# Editing an antibody Fv against a Planctomycetota ATPase

The target was an ATPase from Planctomycetota, possibly a single domain of it: MSYYVVADEDTVLGFRYAGVGGEVVEGSEQAREVFQRVCDSGKYDIVILTEVVANSIRDAVNRVRFEVQEPIVVEVPDASGPTPGRADLLKLIREAVGLRL

The starting Fv, numbered sequentially along each chain (H: marks heavy, L: light, and target residues have no prefix): VH: EVQLVESGGGLVKPGGSLKLSCAASGFYLELYNMSWVRQTPEKRLEWVAMIDPVDDEEYYPDSVKGRFTISRDNAKNTLYLQMSSLRSEDTAMYYCARSNLSGYFSYWGQGTLVTVSS VL: DIQMTQSPASQSASLGESVTITCLASQTIDNSLAWYQQKPGKSPQLLIYAASTLRDGVPSRFSGSGSGTKFSFKISSLQAEDFVSYYCQQYDDLPFTFGGGTKLEIK

Modelled complex:
């Protein structure tokens, strides 16, 4: 089971420390380009997006979810609002690591 | 704000060595492909080194392979280019550049000049 | 190595005109093509990636098109600040390679 994170820098860094690879995106056009490339690669079973990223490319996410159906797209809460504390980031990492089965 | 600031350029004789530094701020350098790109006096652009974030694999064109070594210090958020056996054709402005994993360069530093001359 | 042939090497034009710059790749690079602008004394700056996608903040008078081996970069309604140098770059395969550049001069 292979995972890939497409998110903001702090989220990607947190997942990297938990052993999950990923790629940082800034803005919707980069998010779209990266998401499409990652999905088209066929390398990953699960692609993890923060809610902000997923919302910025909702049409692309919906196409993968409902039309292509591969990979599985999982949305995780942003570390949203003020910069999250260490405990909030660790909780997010634990939840995402649990997706490994 | 993303910033890349190169330093360490200068005048060096053929056969000499020089180490360039690129101080990064506003982002975690370890998460990106980082490259050195040079511009010759004739204004030609040439990619000369890349280090990837997955396993720190290093990539070089044949023109510099074996003479240049890219590295990074994640604790200092700094990229390096160790150059040795320098030749006059290595004379160029050396830019530090950040890319995503696709390979285009979204952010560039201001450059540091290397002149290889007797 | 993938060679990038950029033309023309220089071009004169007037304010408000349109210009087109071409890059040819020696083999297919699908859409893995970027365009850069370089002002005198400054580093290159990314304008376009994936052949046709404008970077955020780039004015809409800039556009790119093409796939495979032939790519075009167009500036519509030239402004004074556009009379600088432009480069293409392929990123399909290592070594990454650039076109020879185009200097755009005011007539």
């Amino acid at each position: 089971m292979s995972y890939y994170v497409v998110a903001d820098e702090d989220t990607v860094l947190g997942f990297r420390y938990a052993g999950v690879g990923g790629e940082v995106v800034e803005g919707s056009e980069q998010a779209r380009e990266v998401f499409q490339r990652v999905c088209d690669s066929g390398k990953y079973d699960i692609v993890i997006l923060t809610e902000v990223v997923a919302n910025s490319i909702r049409d692309a996410v919906n196409r993968v979810r409902f039309e292509v159906q591969e990979p599985i797209v999982v949305e995780v809460p942003d570390a949203s609002g003020p910069t999250p504390g260490r405990a909030d980031l660790l909780k997010l990492i634990r939840e995402a690591v649990g997706l490994r089965l | 704000e993303v910033q890349l600031v190169e330093s360490g350029g200068g005048l060096v004789k053929p056969g000499g060595s020089l180490k360039l530094s690129c101080a990064a701020s506003g982002f975690y350098l370890e998460l990106y492909n980082m490259s050195w790109v040079r511009q010759t006096p004739e204004k030609r652009l040439e990619w000369v080194a890349m280090i990837d974030p997955v396993d720190d694999e290093e990539y070089y064109p044949d023109s510099v392979k074996g003479r240049f070594t890219i590295s990074r210090d994640n604790a200092k958020n700094t990229l390096y280019l160790q150059m040795s056996s320098l030749r006059s054709e290595d004379t160029a402005m050396y830019y530090c550049a950040r890319s995503n994993l696709s390979g285009y360069f979204s952010y560039w530093g201001q450059g540091t000049l290397v002149t290889v001359s007797s | 190595d993938i060679q990038m042939t950029q033309s023309p090497a220089s071009q004169s034009a007037s304010l408000g005109e349109s210009v087109t710059i071409t890059c040819l790749a020696s083999q297919t690079i699908d859409n893995s093509l970027a365009w850069y602008q370089q002002k005198p004394g400054k580093s290159p700056q990314l304008l376009i990636y994936a052949a046709s996608t404008l970077r955020d903040g780039v004015p809409s008078r800039f556009s790119g098109s093409g796939s495979g081996t032939k790519f075009s970069f167009k500036i519509s309604s030239l402004q004074a600040e556009d009379f600088v140098s432009y480069y293409c770059q392929q990123y399909d395969d290592l070594p990454f390679t650039f076109g020879g550049g185009t200097k755009l001069e005011i007539k």

Every structure and binding outcome described here was predicted by computation, and none was measured.

## Trial 1: H:P53F

H:P53F, in CDR-H2, was predicted to be beneficial relative to the starting design. H:Pro53 made a backbone hydrogen bond to the target's Arg16, and phenylalanine kept it without adding a steady contact. An aromatic ring offers more surface for packing, but the contacts in this model did not explain the gain. The variant became the template, the best design so far.

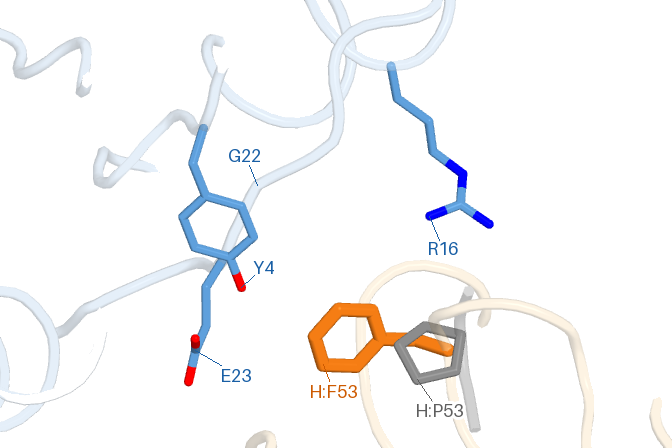
H:P53F near Tyr4, Arg16, Gly22 and Glu23, with the old side chain gray, the new one orange and target residues blue. Each close-up shows one of several predicted models, with close polar atoms joined by dashes; the text counts only contacts that most of the models share.

## Trial 2: H:F27K

In CDR-H1, H:F27K was predicted to be neutral. The phenylalanine had only grazed Glu9, and the lysine brushed Glu9 and Asp10 without forming a salt bridge to either. Next door, H:Tyr28 lost its backbone hydrogen bond to Glu9. Position 27 seemed too peripheral for a complementary charge to pay off, and the template stayed as it was.

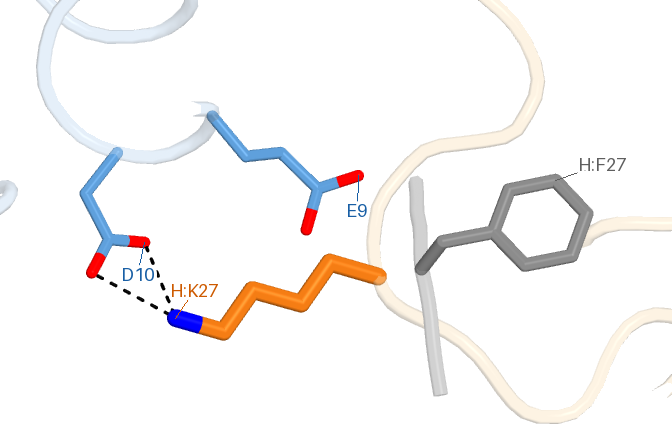
H:F27K beside Glu9 and Asp10.

## Trial 3: H:N100R, H:L101R and L:T53R

With H:N100R and H:L101R in CDR-H3 and L:T53R in CDR-L2, predicted affinity rose. H:Asn100 had made only glancing contacts, whereas H:Arg100 formed a salt bridge with Glu23, hydrogen-bonded to the Val24 backbone and to Gln30, and lay against Gln30. L:Arg53 added a salt bridge to the threonine's packing on Glu29. Position 101 looked less comfortable, trading packing on Glu23 for packing on the like-charged Arg37.

Elsewhere, H:Glu30 settled against Leu13 and Arg16, and H:Tyr104 lost a hydrogen bond to Gln30. Long cationic side chains plausibly suited the exposed glutamates, although no single edit could be credited. All three entered the template.

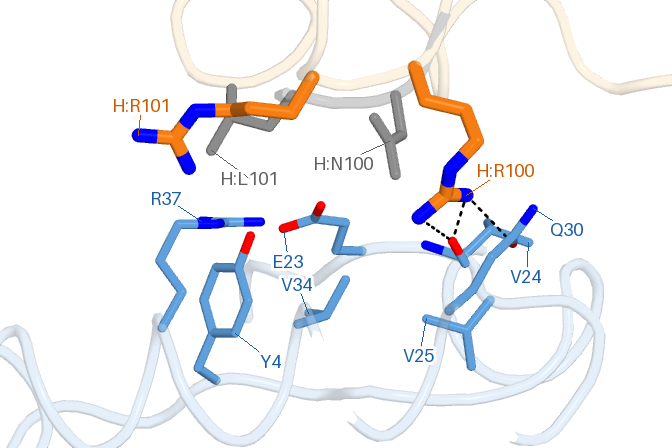
H:N100R and H:L101R among Tyr4, Glu23, Val24, Gln30 and Arg37.

## Trial 4: H:F53L, H:R101Y and L:Y49L

Combining H:F53L, H:R101Y and the framework edit L:Y49L was expected to hurt. In the template, H:Phe53 now rested against Glu23, but leucine kept only the backbone bond to Arg16. H:Tyr101 still packed against Arg37, without the charge repulsion, while L:Leu49 lost the tyrosine's faint contact with Glu29. The salt bridge from H:Arg100 to Glu23 also disappeared. The losses around Glu23 may have outweighed any relief near Arg37, and the set was dropped.

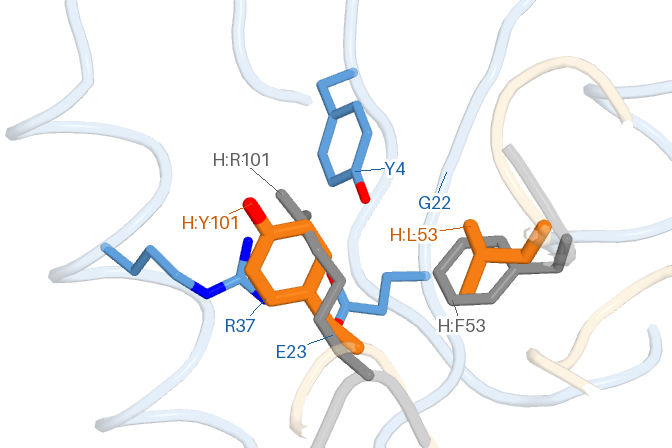
H:F53L and H:R101Y with Tyr4, Gly22, Glu23 and Arg37.

## Trial 5: H:F53L

On its own, H:F53L was predicted to be strongly deleterious. The backbone bond to Arg16 again survived, and the packing against Glu23 again went. A new salt bridge from H:Arg100 to Glu33 and packing of H:Arg101 on Glu23 did not compensate. This suggested that the flat ring covered the Glu23 strand better than a shorter, branched chain could. Why the previous combination suffered less was unclear. H:Phe53 stayed.

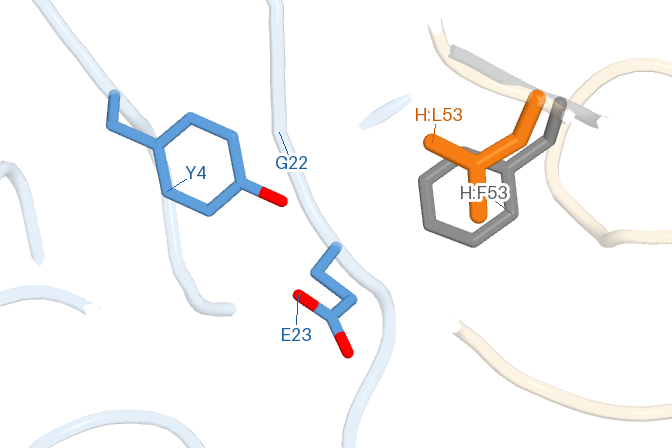
H:F53L next to Tyr4, Gly22 and Glu23.

## Trial 6: H:R100I

Predicted affinity fell sharply with H:R100I. Isoleucine packed against Gln30 and Val34, but could not replace the arginine's salt bridge to Glu23 or its hydrogen bonds to Val24 and Gln30. H:Arg98 gained a salt bridge to Glu26 and H:Arg101 engaged Glu23, while H:Glu30 and H:Leu31 lost packing on the helix bearing Val12, Leu13 and Arg16. Hydrophobic contact appeared a poor substitute for the polar network, so the arginine was retained.

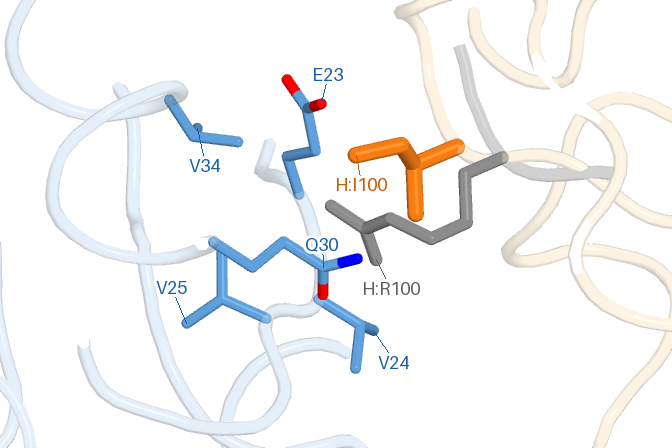
H:R100I amid Glu23, Val24, Val25, Gln30 and Val34.

## Trial 7: H:L31D, H:F53H and H:R100H

The variant carrying H:L31D, H:F53H and H:R100H was expected to be a much weaker binder. It could not be placed reliably on the target, so its contacts were unknown. In the template, H:Leu31 of CDR-H1 sat against Glu9, Val12, Leu13 and Val24, a largely hydrophobic patch likely to disfavor aspartate. Histidine at 100 would also lack arginine's reach and dependable charge, and at 53 would be more polar than phenylalanine. The effects could not be separated, and none of the edits was kept.

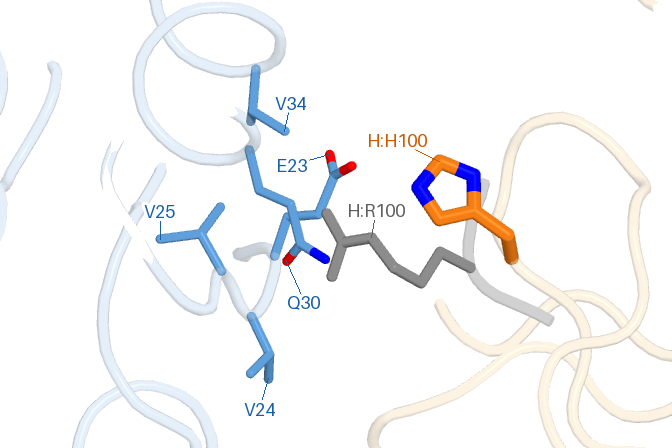
H:R100H, laid onto the template's pose, with Glu23, Val24, Gln30 and Val34.

## Trial 8: H:Y28W, H:E30S and H:R101F

Together, H:Y28W, H:E30S and H:R101F were expected to hurt badly. No trustworthy binding arrangement emerged. In the template's CDR-H1, H:Tyr28 lay against Glu9 and Leu13, and H:Glu30 paired with Arg16. Serine could not supply that salt bridge, tryptophan may have fitted differently, and phenylalanine removed a charge from CDR-H3. Any of these might have contributed, and the template was unchanged.

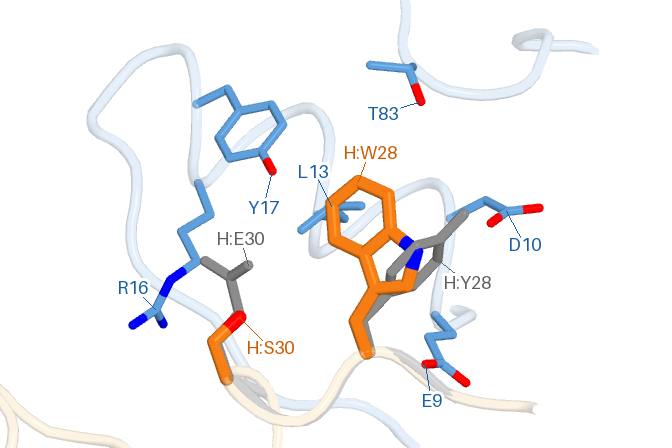
H:Y28W and H:E30S, laid onto the template's pose, near Glu9, Asp10, Leu13, Arg16 and Tyr17.

## Trial 9: H:E30F

H:E30F was predicted to be highly deleterious, and the model gave no dependable placement for it. The glutamate had packed against Leu13 and Arg16 while forming a salt bridge with the latter. Phenylalanine might suit Leu13, but it offers no charge or side-chain hydrogen bond to the arginine, a plausible cause of the loss. H:Glu30 remained.

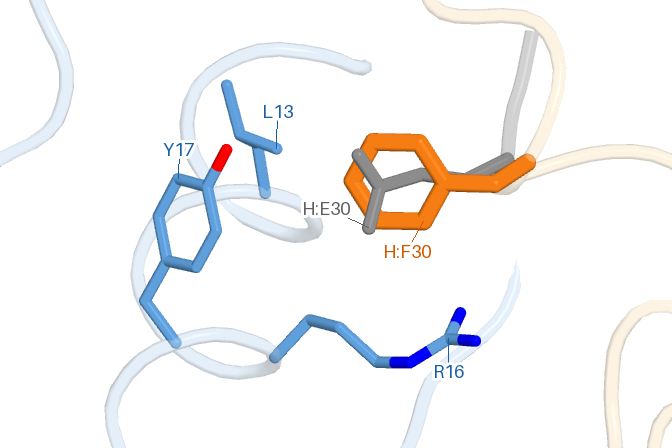
H:E30F facing Leu13, Arg16 and Tyr17.

## Trial 10: H:Y28R

H:Y28R gave what was expected to be a weaker binder. Arginine preserved the backbone hydrogen bond to Glu9 and the contact with Leu13, but lost the tyrosine's packing against Glu9 and formed no salt bridge in exchange. H:Glu30 also lost its salt bridge to Arg16. Despite the nearby acids, the ring's shape seemed more useful than a positive charge, and the edit was discarded.

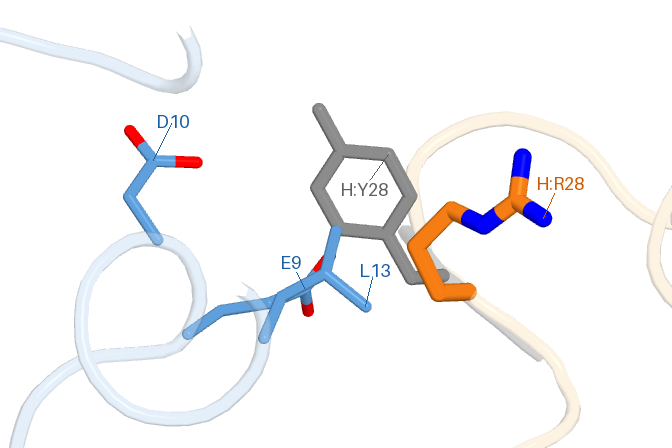
H:Y28R alongside Glu9, Asp10 and Leu13.

## Trial 11: H:L31V

The conservative edit H:L31V lowered predicted affinity. Valine still touched Val12, Leu13 and Val24 but no longer reached Glu9. H:Glu30 lost its packing against Arg16, while H:Arg101 picked up contact with Glu23. Being one carbon smaller, valine probably filled the patch less completely. The template kept its leucine.

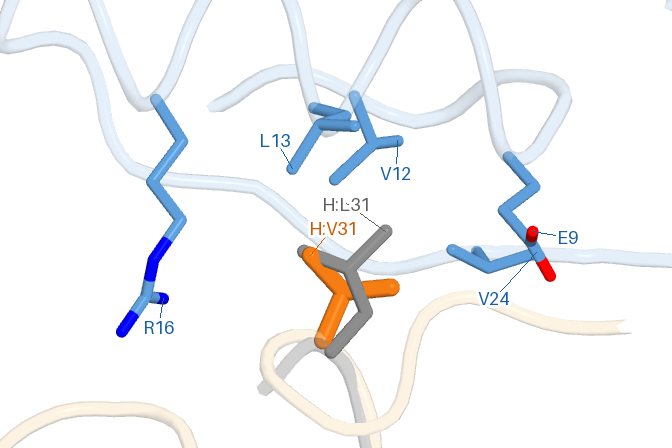
H:L31V against Glu9, Val12, Leu13, Arg16 and Val24.

## Trial 12: H:Y28T

With H:Y28T, predicted affinity dropped steeply. The variant had no reliable position on the target, leaving no new contacts to compare. Threonine keeps a hydroxyl but is probably too short to span Glu9 and Leu13 as tyrosine did. That fitted the milder loss with arginine, which still reached Leu13. H:Tyr28 was retained.

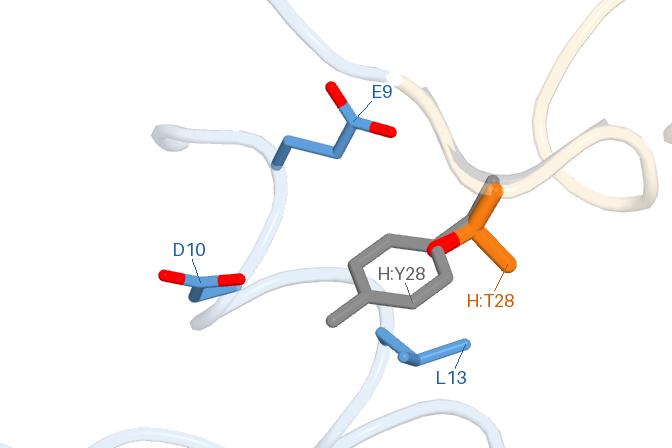
H:Y28T, laid onto the template's pose, by Glu9, Asp10 and Leu13.

## Trial 13: H:R100T

H:R100T was predicted to be deleterious. Threonine only skimmed Gln30, giving up the salt bridge to Glu23 and the hydrogen bonds to Val24 and Gln30. H:Arg101 gained packing on Glu23, and H:Glu30 lost packing on Arg16. Taken with the isoleucine result, this implied that position 100 benefited from both length and positive charge. The edit was not adopted.

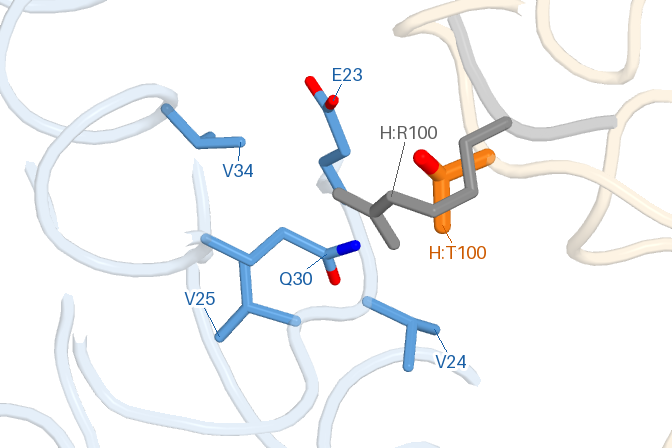
H:R100T with Glu23, Val24, Val25, Gln30 and Val34.

## Trial 14: H:V54E

In CDR-H2, H:V54E was expected to help. Valine had made no lasting contact with the target, whereas the longer glutamate hydrogen-bonded to Tyr4, on a target strand. H:Arg101 also gained a hydrogen bond to Tyr4 and a salt bridge with Glu23. A carboxylate is a good acceptor for a tyrosine hydroxyl, and the benefit may have come from this whole polar cluster. The edit joined the template.

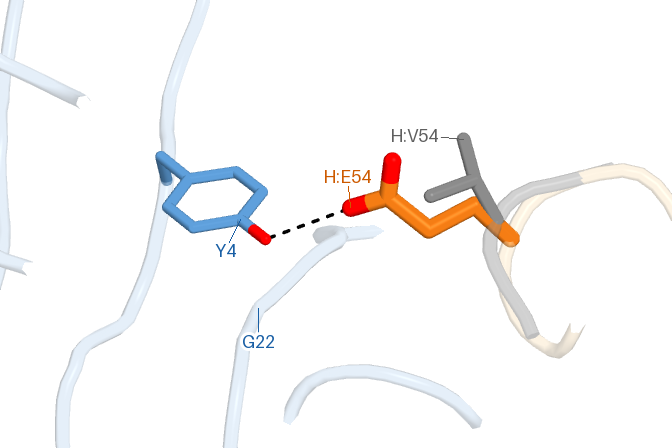
H:V54E near Tyr4 and Gly22.

## Trial 15: H:E30Y

H:E30Y was expected to hurt. In the updated template, H:Glu30 had a backbone hydrogen bond to Arg16 and a hydrogen bond to Tyr17, besides its packing and salt bridge. Tyrosine kept only the backbone bond and the packing against Leu13, and H:Leu31 lost contact with Val12. As with phenylalanine, an uncharged ring seemed unable to replace the carboxylate facing Arg16, so the glutamate stayed.

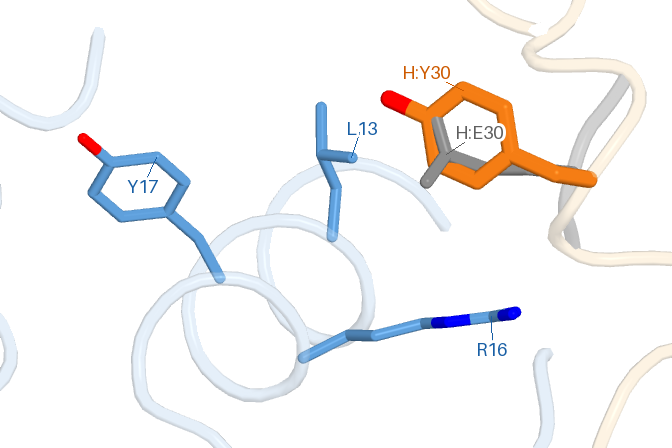
H:E30Y beside Leu13, Arg16 and Tyr17.

## Trial 16: H:F27W, H:Y28M and H:F53W

For H:F27W, H:Y28M and H:F53W together, predicted affinity fell a long way. The binding geometry was too uncertain to interpret. Methionine removed the ring that had rested on Glu9 and Leu13, while tryptophan added bulk both at peripheral position 27 and at position 53, which contacted Arg16 and Glu23. No individual edit could be blamed, and the set was left out.

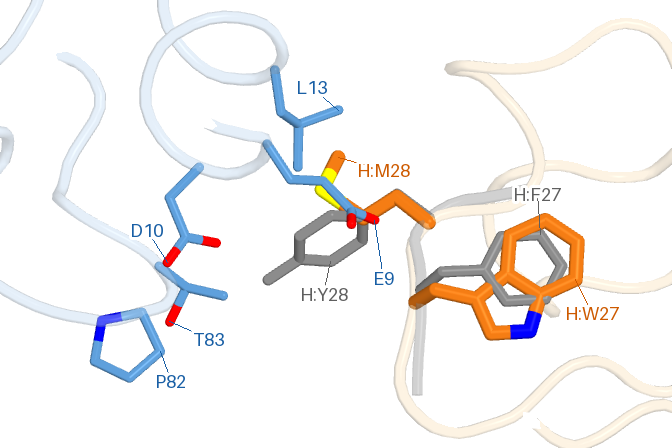
H:Y28M and H:F27W, laid onto the template's pose, near Glu9, Asp10, Leu13, Pro82 and Thr83.

## The final design and what the target favored

The best design came from trial 14 and carried H:P53F, H:V54E, H:N100R, H:L101R and L:T53R. It was expected to be a much stronger binder than the start, although confidence in its modelled interface was only moderate.

Its sequence was: VH: EVQLVESGGGLVKPGGSLKLSCAASGFYLELYNMSWVRQTPEKRLEWVAMIDFEDDEEYYPDSVKGRFTISRDNAKNTLYLQMSSLRSEDTAMYYCARSRRSGYFSYWGQGTLVTVSS VL: DIQMTQSPASQSASLGESVTITCLASQTIDNSLAWYQQKPGKSPQLLIYAASRLRDGVPSRFSGSGSGTKFSFKISSLQAEDFVSYYCQQYDDLPFTFGGGTKLEIK

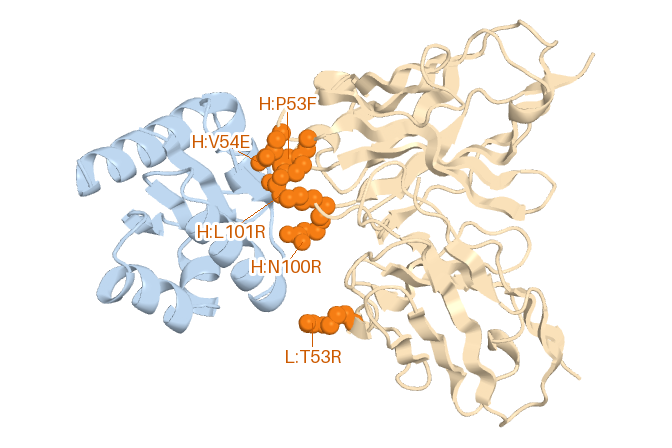
The final complex, with the target pale blue, the binder pale orange and side chains that differ from the start as orange spheres.

Along the helix from Glu9 to Tyr17, the predictions favored the original CDR-H1 side chains: a tyrosine ring at H:28 across Glu9 and Leu13, an acid at H:30 for Arg16 and Tyr17, and leucine at H:31 against Val12, Leu13 and Val24. H:Tyr32 also hydrogen-bonded to Glu9 but was never varied.

Around the target's strands, they favored phenylalanine at H:53 against Glu23, a hydrogen-bond acceptor at H:54 for Tyr4, and arginine at H:100 linking Glu23, Val24 and Gln30. H:Arg101 and L:Arg53 paired with Glu23 and Glu29, respectively, but neither was tested alone. Like charges remained close together between H:Arg101 and Arg37, and between framework H:Arg72 and Arg16.

The predictions argued against shortening the side chains at H:28, H:31 or H:100, trading the ring at H:53 for leucine, or putting an aromatic in place of the acid at H:30. Positive charge was favored where it actually reached a target carboxylate, and brought no predicted gain when merely placed near Glu9 and Asp10.